How single edits to a nanobody change its predicted binding to a type IV pilin

Target (type IV pilin from Cellvibrionaceae, possibly one domain of it): MAAIAIPSYLESVRKSNRADAKASLTNAAHQMQRCYTLNNTFTDCPMVGTTTSAEEFYNIEVTVTDGGAGFTATATPAKAPQTGDSDCTSMTLNNLGQKDATPDNDGRCW
Starting binder (a nanobody, or VHH): DVQLQESGGGLVQAGGSLRLSCAASGSLSSFVMVGWWRQAPGKEREFVARILKSGSPALADSVKGRFTISIDSAENTLALQMNRLKPEDTAVYYCFALSSRKYWGQGTQVTVSS

Here is the predicted structure of the unmutated complex.
């Protein structure tokens, strides 16, 4: 009866909520680039470490790479219904503007 | 650079069990996520299971109730316990780890005969 509509609705909600990760990753990357302009390194930037996305669906972890010359921002699910999103179990954005996703970087996540 | 090595694959009859292991050259607890993906001939790579740094697991719907994912901290290995195997579970199983980069193992073949 209504069971078919429930799975379709849940998938739509999960897709919509991925925007929370994308916005938070983009914001983190912008703040990291701004910090780098001022300090000539990513090491001391306030965004380094773990925080929660604006709508709290994702954990956002910013890690420094290349001895302070790079960074990667990673979003992983933090709360339902995103914890059940097996199509996008992570999304990443690095200092070069390169985007990646797990399991596949095929446009479904970004 | 991180290296991942799978073991435990093989041939098993339907209904049987296998345990896959993945050894990492770096500490598994340092990754944001570790897990297992599989690829059957002619198909795309498919999610099987993963564990987040927090310890939170997730499994694909097709394997829930049959597969269990775990980390052995003492051995620094990621394990996939596969029970009640079906012919459709036949695939190459890849260990995966995520940090600033994605790392894939070379894969181990699992074949389930009817």
């Amino acid at each position: 009866m209504a069971a078919i509509a429930i799975p379709s609705y849940l998938e739509s909600v999960r897709k919509s909520n991925r925007a929370d990760a994308k916005a938070s990753l983009t914001n983190a990357a912008h703040q990291m680039q701004r910090c780098y302009t001022l300090n000539n390194t990513f090491t001391d930037c306030p965004m380094v470490g773990t925080t929660t996305s604006a709508e709290e669906f994702y954990n956002i972890e910013v890690t420094v790479t290349d001895g302070g010359a790079g960074f990667t921002a990673t979003a992983t699910p933090a709360k339902a219904p995103q914890t059940g999103d097996s199509d996008c179990t992570s999304m990443t954005l690095n200092n070069l503007g390169q985007k990646d996703a797990t399991p596949d970087n095929d446009g479904r996540c970004w | 650079d991180v290296q991942l090595q799978e073991s435990g694959g093989g041939l098993v009859q339907a209904g049987g069990s296998l345990r896959l292991s993945c050894a990492a050259s770096g500490s598994l607890s340092s990754f944001v996520m570790v897990g297992w993906w599989r690829q059957a001939p002619g198909k795309e790579r498919e999610f099987v299971a993963r564990i987040l740094k927090s310890g939170s697991p997730a499994l694909a719907d097709s394997v829930k109730g049959r597969f269990t994912i775990s980390i052995d901290s003492a051995e620094n290995t990621l394990a996939l316990q596969m029970n009640r195997l079906k012919p459709e579970d036949t695939a190459v199983y890849y260990c995966f780890a995520l940090s600033s980069r994605k790392y894939w193992g070379q894969g181990t073949q699992v074949t389930v005969s009817s």

Type IV pilins are the subunits of pili, thin filaments on the surface of bacteria. The site here is mostly strand surface rich in threonine (T63, T65, T72, T74, T76, T89, T102), with P77 and P103 beside it and acidic spots at E61 and D100. In the starting binder, M33 in CDR1 sits against T89, W37 in the framework against T102 and P103, and F47, also framework, against S86. In CDR2, L52 rests on T76 and K53 forms a salt bridge with E61. In CDR3, F96 lies on T102, while K102 forms a salt bridge with D100 and hydrogen-bonds to the backbone of A101. Binder numbering is sequential, not an antibody scheme. All structures and binding effects below are computed; they are plausible, but nobody has measured them.

Each variant is compared with the reference, meaning the best design so far, which at first is the starting binder.

The first variant is S99T, in CDR3. S99 only grazes the target's T74. Computed S99T vs. the reference: positive for binding, by a plain margin, so it becomes the reference. T99 still only grazes T74, so the contacts don't explain the gain. Threonine adds just one methyl group to serine.

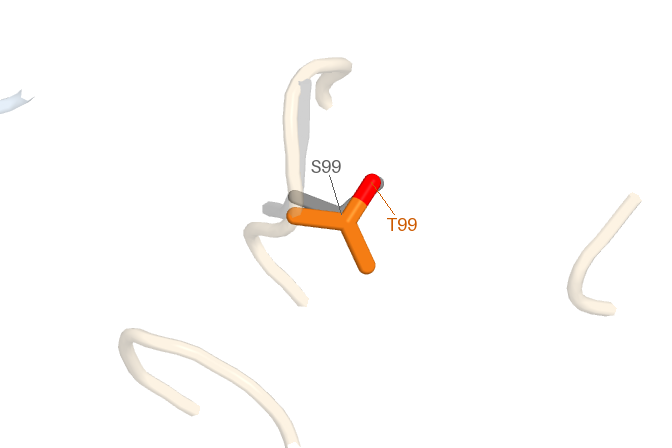
S99T in close-up, old side chain gray and new one orange; no target residue is close enough to be drawn. Dashes in these pictures mark polar contacts in a single prediction; the description keeps to bonds found in a majority of the models.

Next is R50E, in CDR2. R50 has light contact with P77 and T83 on the target. Predicted status of R50E: affinity strongly diminished versus the reference, which stays as it was. The model no longer settles on a reliable placement for this variant, so there are no new contacts to read. The edit reverses a charge, but the old contacts were too slight to account for so large a drop.

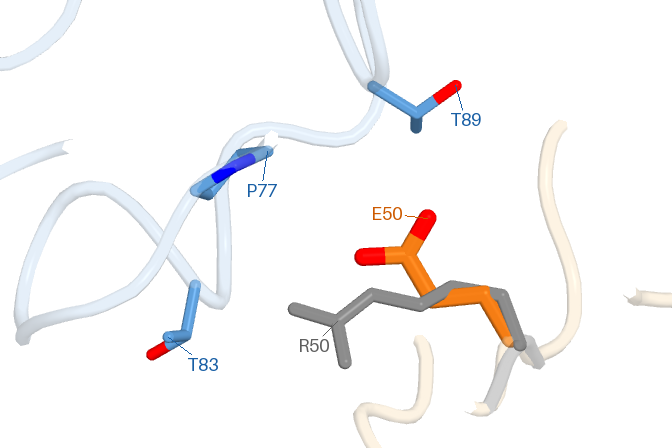
R50E laid onto the earlier design's pose, with the target's P77, T83 and T89.

The same position then takes R50M, which swaps the charged chain for a flexible, uncharged one. The starting point is the same light touch on P77 and T83. Predicted binding change for R50M: a large decrease, and the edit is dropped. Again the model gives no dependable pose. A neutral side chain does as badly here as an acidic one, so a clash of charge can't be the whole story, and the contacts don't supply the rest.

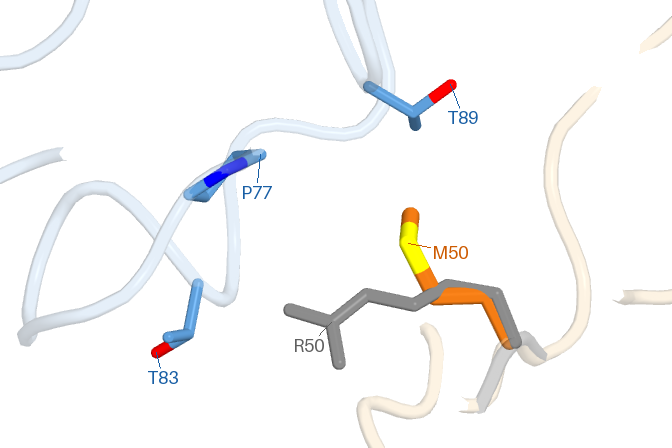
R50M laid onto the earlier design's pose, with the target's P77, T83 and T89.

L52G, also in CDR2, removes a whole side chain. L52 rests against T76. Applied to this binder, L52G is predicted to be neutral for binding the target, and the reference stands. G52 has no lasting contact of its own. Elsewhere, R50 now hydrogen-bonds to the backbone of T83, K53 lies against E61 and K102 against T102. Those gains may make up for the lost leucine contact.

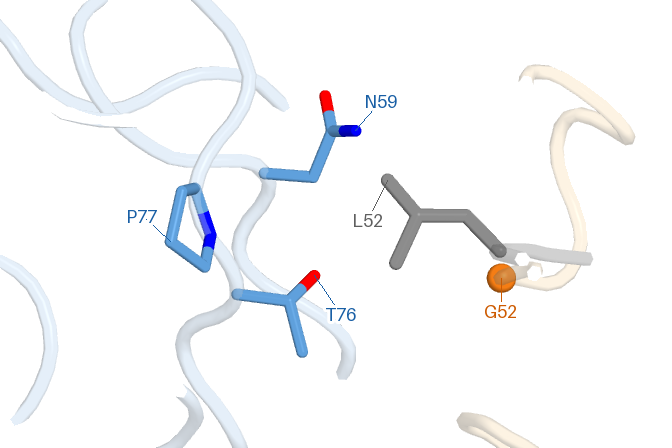
L52G in close-up, with the target's N59, T76 and P77.

K102H moves to the end of CDR3. In the reference, K102 lies against D100, forms a salt bridge with it and hydrogen-bonds to the backbone of A101. Predicted affinity following K102H turns out much lower, and the reference is kept. H102 only brushes T102, and the whole pose shifts: M33 leaves T89, F47 leaves S86, and the binder's E44 loses a salt bridge with the target's R108. Histidine is mostly uncharged at neutral pH, so it is probably a poor partner for D100.

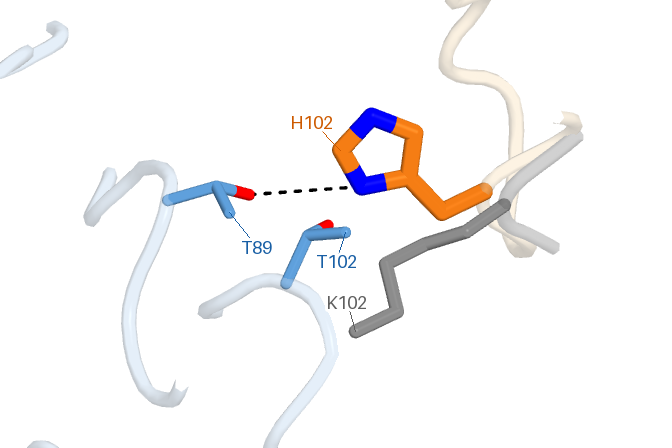
K102H in its new pose with the old binder laid over it, and the target's T89 and T102.

S100K is another CDR3 edit. S100 makes slight contact with T65 and T72. Computed S100K vs. the reference: strongly negative for binding, so it isn't carried forward. No trustworthy pose comes out. A likely reason is that a long, charged lysine fits poorly where a small serine sat beside threonines.

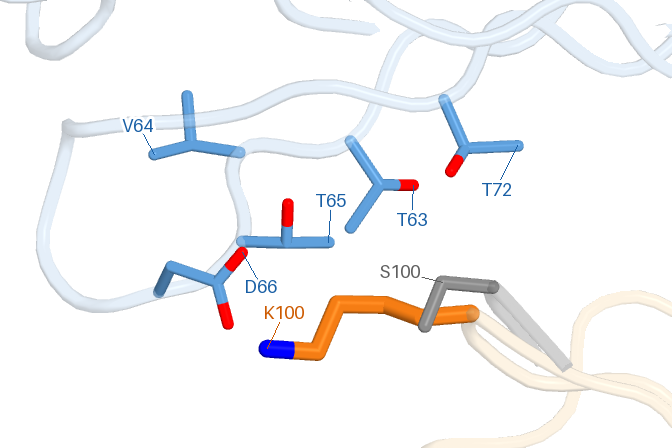
S100K laid onto the earlier design's pose, with the target's T63, V64, T65, D66 and T72.

K102L returns to the lysine that pairs with D100 and reaches the backbone of A101. Leucine is of moderate size but has no charge and no hydrogen-bonding group. Predicted status of K102L: affinity greatly diminished versus the reference, which is unchanged. The model finds no stable placement. Leucine can't form the salt bridge or the side-chain hydrogen bond, which probably leaves D100 without a partner.

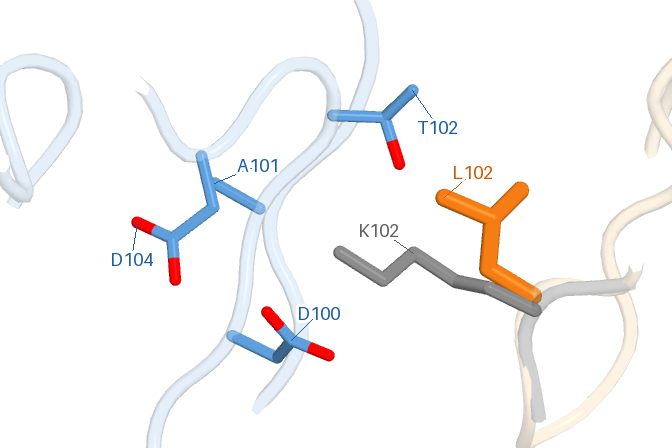
K102L laid onto the earlier design's pose, with the target's D100, A101, T102 and D104.

K102N keeps some polarity at that position but is shorter and neutral. The contacts at stake are the same ones, to D100 and the backbone of A101. Predicted binding change for K102N: a large decrease, and the reference stays. Here too the pose can't be relied on. Asparagine can hydrogen-bond but carries no charge, so polarity alone is apparently not enough opposite D100.

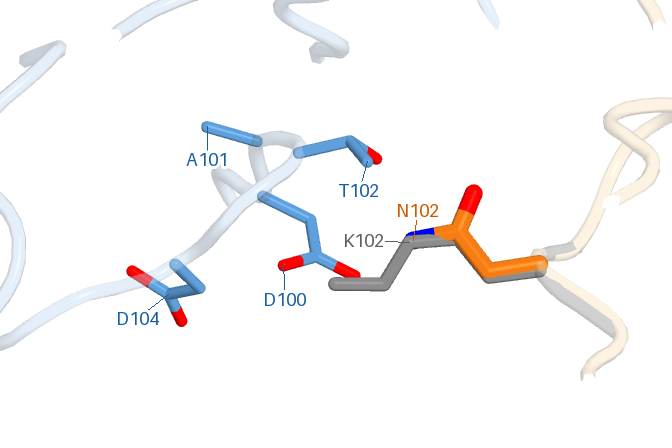
K102N laid onto the earlier design's pose, with the target's D100, A101, T102 and D104.

M33N, in CDR1, trades a greasy side chain for a polar one. M33 sits against T89. Applied to this binder, M33N is predicted to be detrimental to binding the target, by a plain rather than a drastic margin, and it is set aside. N33 leaves T89 and just touches T76, and K102 no longer lies against D100. The smaller, more polar asparagine probably covers this surface less well than methionine.

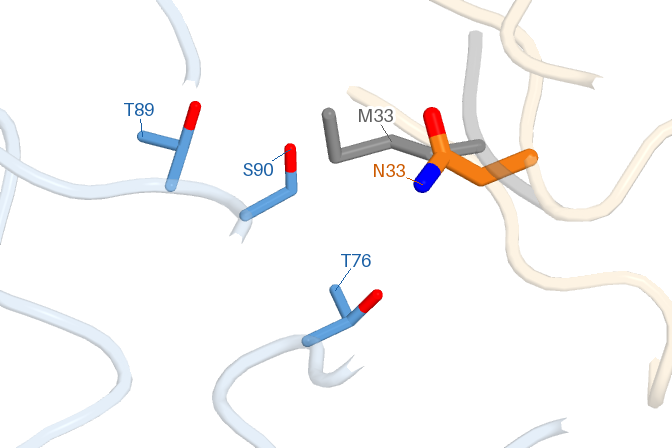
M33N in close-up, with the target's T76, T89 and S90.

K102R is the conservative swap, one positive charge for another. K102 still has its contact and salt bridge with D100 and its hydrogen bond to the backbone of A101. Predicted affinity following K102R turns out much lower, so lysine stays. Yet R102 keeps both the salt bridge and the hydrogen bond, and it gains contact with T102. The listed contacts don't explain the drop. Arginine's bulkier head group may fit less well, but that is a guess.

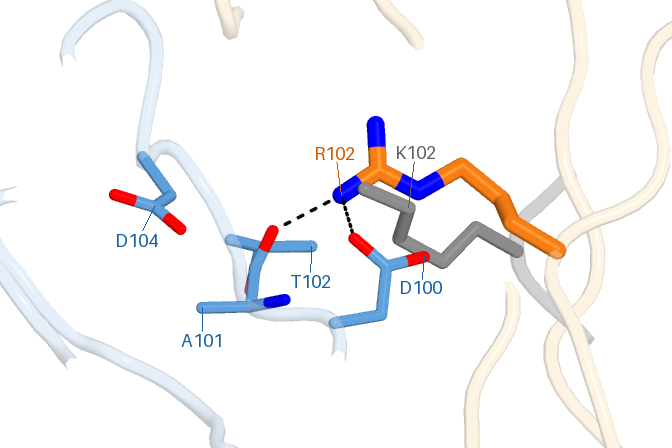
K102R in close-up, with the target's D100, A101, T102 and D104.

M33Y puts an aromatic ring where M33 meets T89. Computed M33Y vs. the reference: flat for binding, so the reference doesn't change. Y33 reaches both T76 and T89 and hydrogen-bonds to T89, and the binder's D61 picks up a salt bridge with the target's R14. Against that, K102 no longer lies against D100. The loss there may offset the gains.

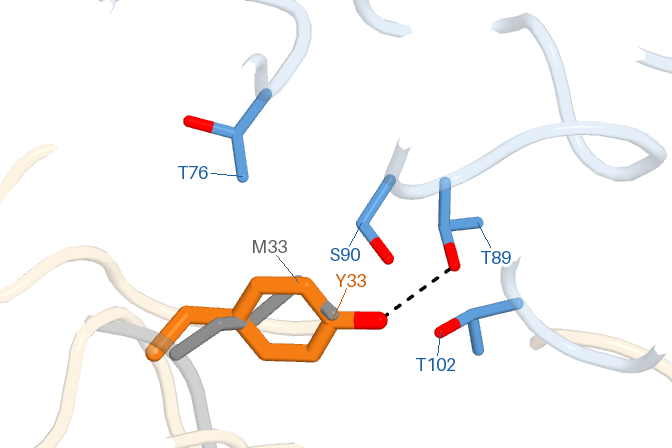
M33Y in close-up, with the target's T76, T89, S90 and T102.

R50L tries a branched, uncharged side chain where R50 lightly meets P77 and T83. Predicted status of R50L: affinity retained from the reference, with no gain to carry forward. L50 now sits on T76, but the pose shifts. V32 gains T63 and T72 and M33 gains S90, while M33 and W37 both leave T89 and F47 leaves S86. The trade seems roughly even. It also suggests that a positive charge isn't essential at position 50, though that doesn't explain why methionine did so badly.

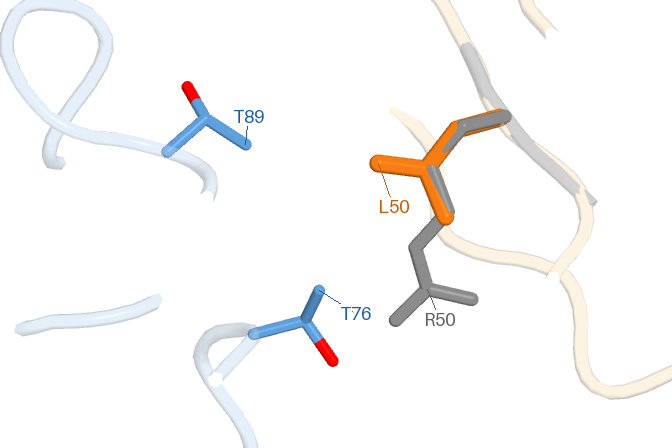
R50L in its new pose with the old binder laid over it, and the target's T76 and T89.

L52Y goes back to the leucine on T76, this time with a large aromatic side chain that can also hydrogen-bond. Predicted binding change for L52Y: a plain increase, and it joins S99T in the reference. Y52 covers T76 and P77 and hydrogen-bonds to the backbone of T89. M33 gains T102, R50 hydrogen-bonds to the backbone of T83 and W104 reaches P103, while F47 loses T89. Tyrosine's ring and hydroxyl group probably suit this mix of threonine, proline and exposed backbone.

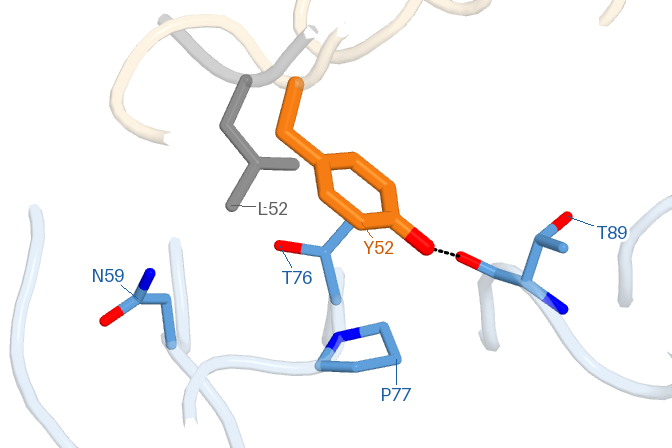
L52Y in close-up, with the target's N59, T76, P77 and T89.

L98I, in CDR3, rearranges a side chain without changing its size. L98 lightly touches T74 and S90. Applied to this binder, L98I is predicted to be highly detrimental to binding the target, and leucine is kept. I98 grazes S90 and T92. V32 gains E61 and T74 and F47 gains T89, but M33 loses both T89 and T102, and R50 loses its hydrogen bond to the backbone of T83. Isoleucine branches closer to the backbone, which may disturb the loop.

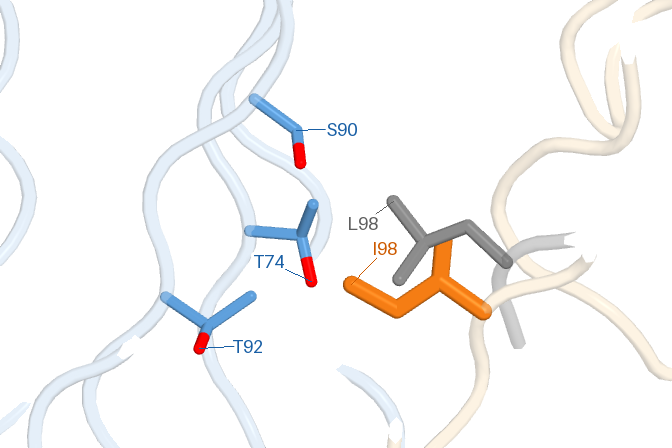
L98I in close-up, with the target's T74, S90 and T92.

V32K, in CDR1, puts a positive charge where V32 lightly touches E61, T74 and T76. Predicted affinity following V32K turns out lower, by a plain margin, and valine remains. K32 actually does more locally: it lies against E61 and T74 and hydrogen-bonds to T63 and T74. E44 also gains N105, and F47 and Y52 gain T89. However, K102 loses a hydrogen bond to the backbone of P103, and W104 loses its contact with P103. The new contacts may not repay the cost of stripping water from a charged group.

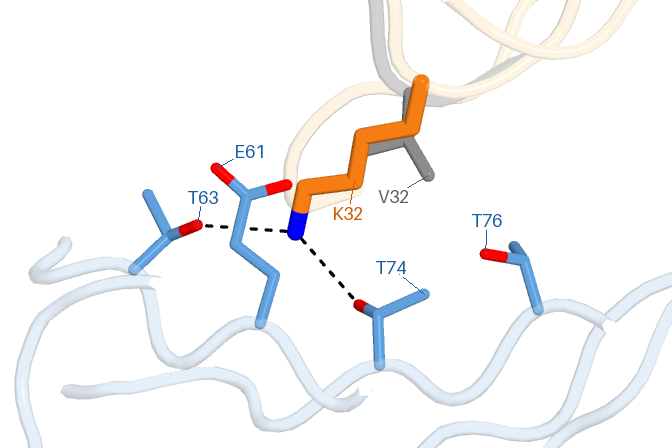
V32K in close-up, with the target's E61, T63, T74 and T76.

P57I is in CDR2, at a residue with no lasting contact with the target. Computed P57I vs. the reference: positive for binding, by a plain margin, so it is carried forward with S99T and L52Y. I57 has no lasting contact either, so the contacts don't explain the gain. Replacing proline frees the backbone there, which may let the loop settle differently.

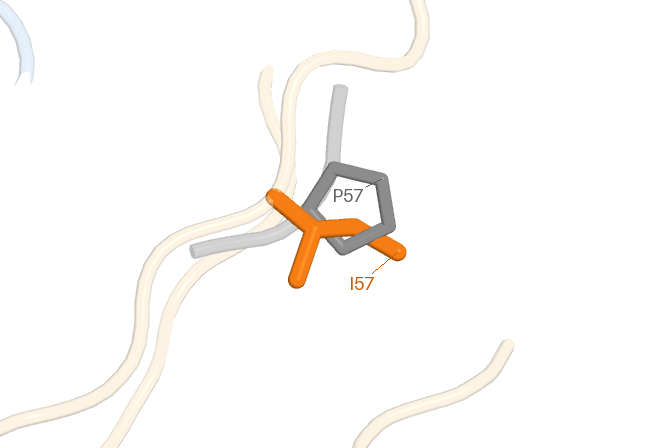
P57I in close-up; no target residue is close enough to be drawn.

V32R tests the other long, positive side chain where V32 grazes E61, T74 and T76. Predicted status of V32R: affinity diminished versus the reference, plainly but not drastically. R32 forms a salt bridge with E61, lies against it and hydrogen-bonds to T63, while Y52 gains T89. As with lysine, the added contacts may not cover the cost of burying a charge.

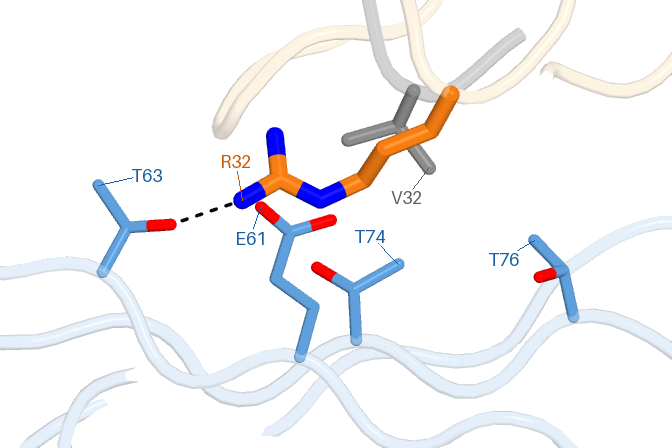
V32R in close-up, with the target's E61, T63, T74 and T76.

That was the last variant, so the best design is the starting binder plus S99T, L52Y and P57I: DVQLQESGGGLVQAGGSLRLSCAASGSLSSFVMVGWWRQAPGKEREFVARIYKSGSIALADSVKGRFTISIDSAENTLALQMNRLKPEDTAVYYCFALTSRKYWGQGTQVTVSS

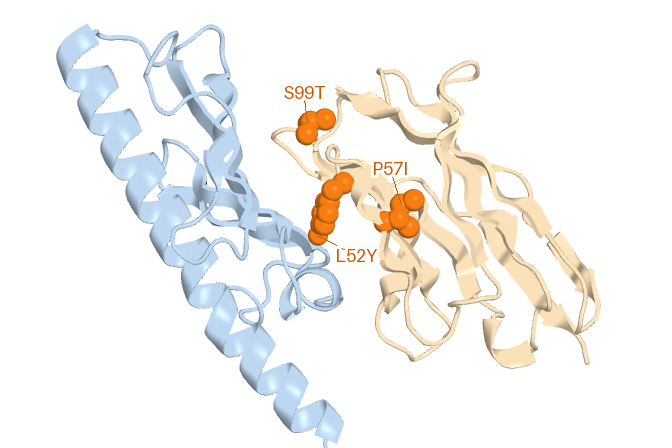
The whole final complex, target pale blue and binder pale orange, with the side chains that differ from the start as orange spheres.

Its predicted binding is far better than the starting binder's, and the model is confident of the interface. Each of the three edits was predicted to help when it was added, but only L52Y comes with new contacts that suggest why.

So what does this target seem to want from a binder? The predictions favor a lysine at 102, facing D100 and the backbone of A101. Histidine, leucine, asparagine and even arginine all fall far behind, so a positive charge alone isn't enough. At 52 they favor a tyrosine over T76, P77 and the backbone of T89; leucine and glycine score alike below it. At 33, facing T89, methionine or tyrosine serves equally well, and asparagine is worse. W37, F47, F96 and K53 also contribute contacts in the final model, but they were never varied, so their importance is untested.

The predictions also favor leaving V32 uncharged, S100 small and L98 as leucine, though S100 and L98 were each tested with only one replacement. Position 50 is harder to read: arginine and leucine are level, while glutamate and methionine are much worse. The broader lesson is that extra contacts don't guarantee better predicted binding, as both V32 variants show, and that edits with little or no contact, such as S99T and P57I, can still help for reasons the model doesn't reveal.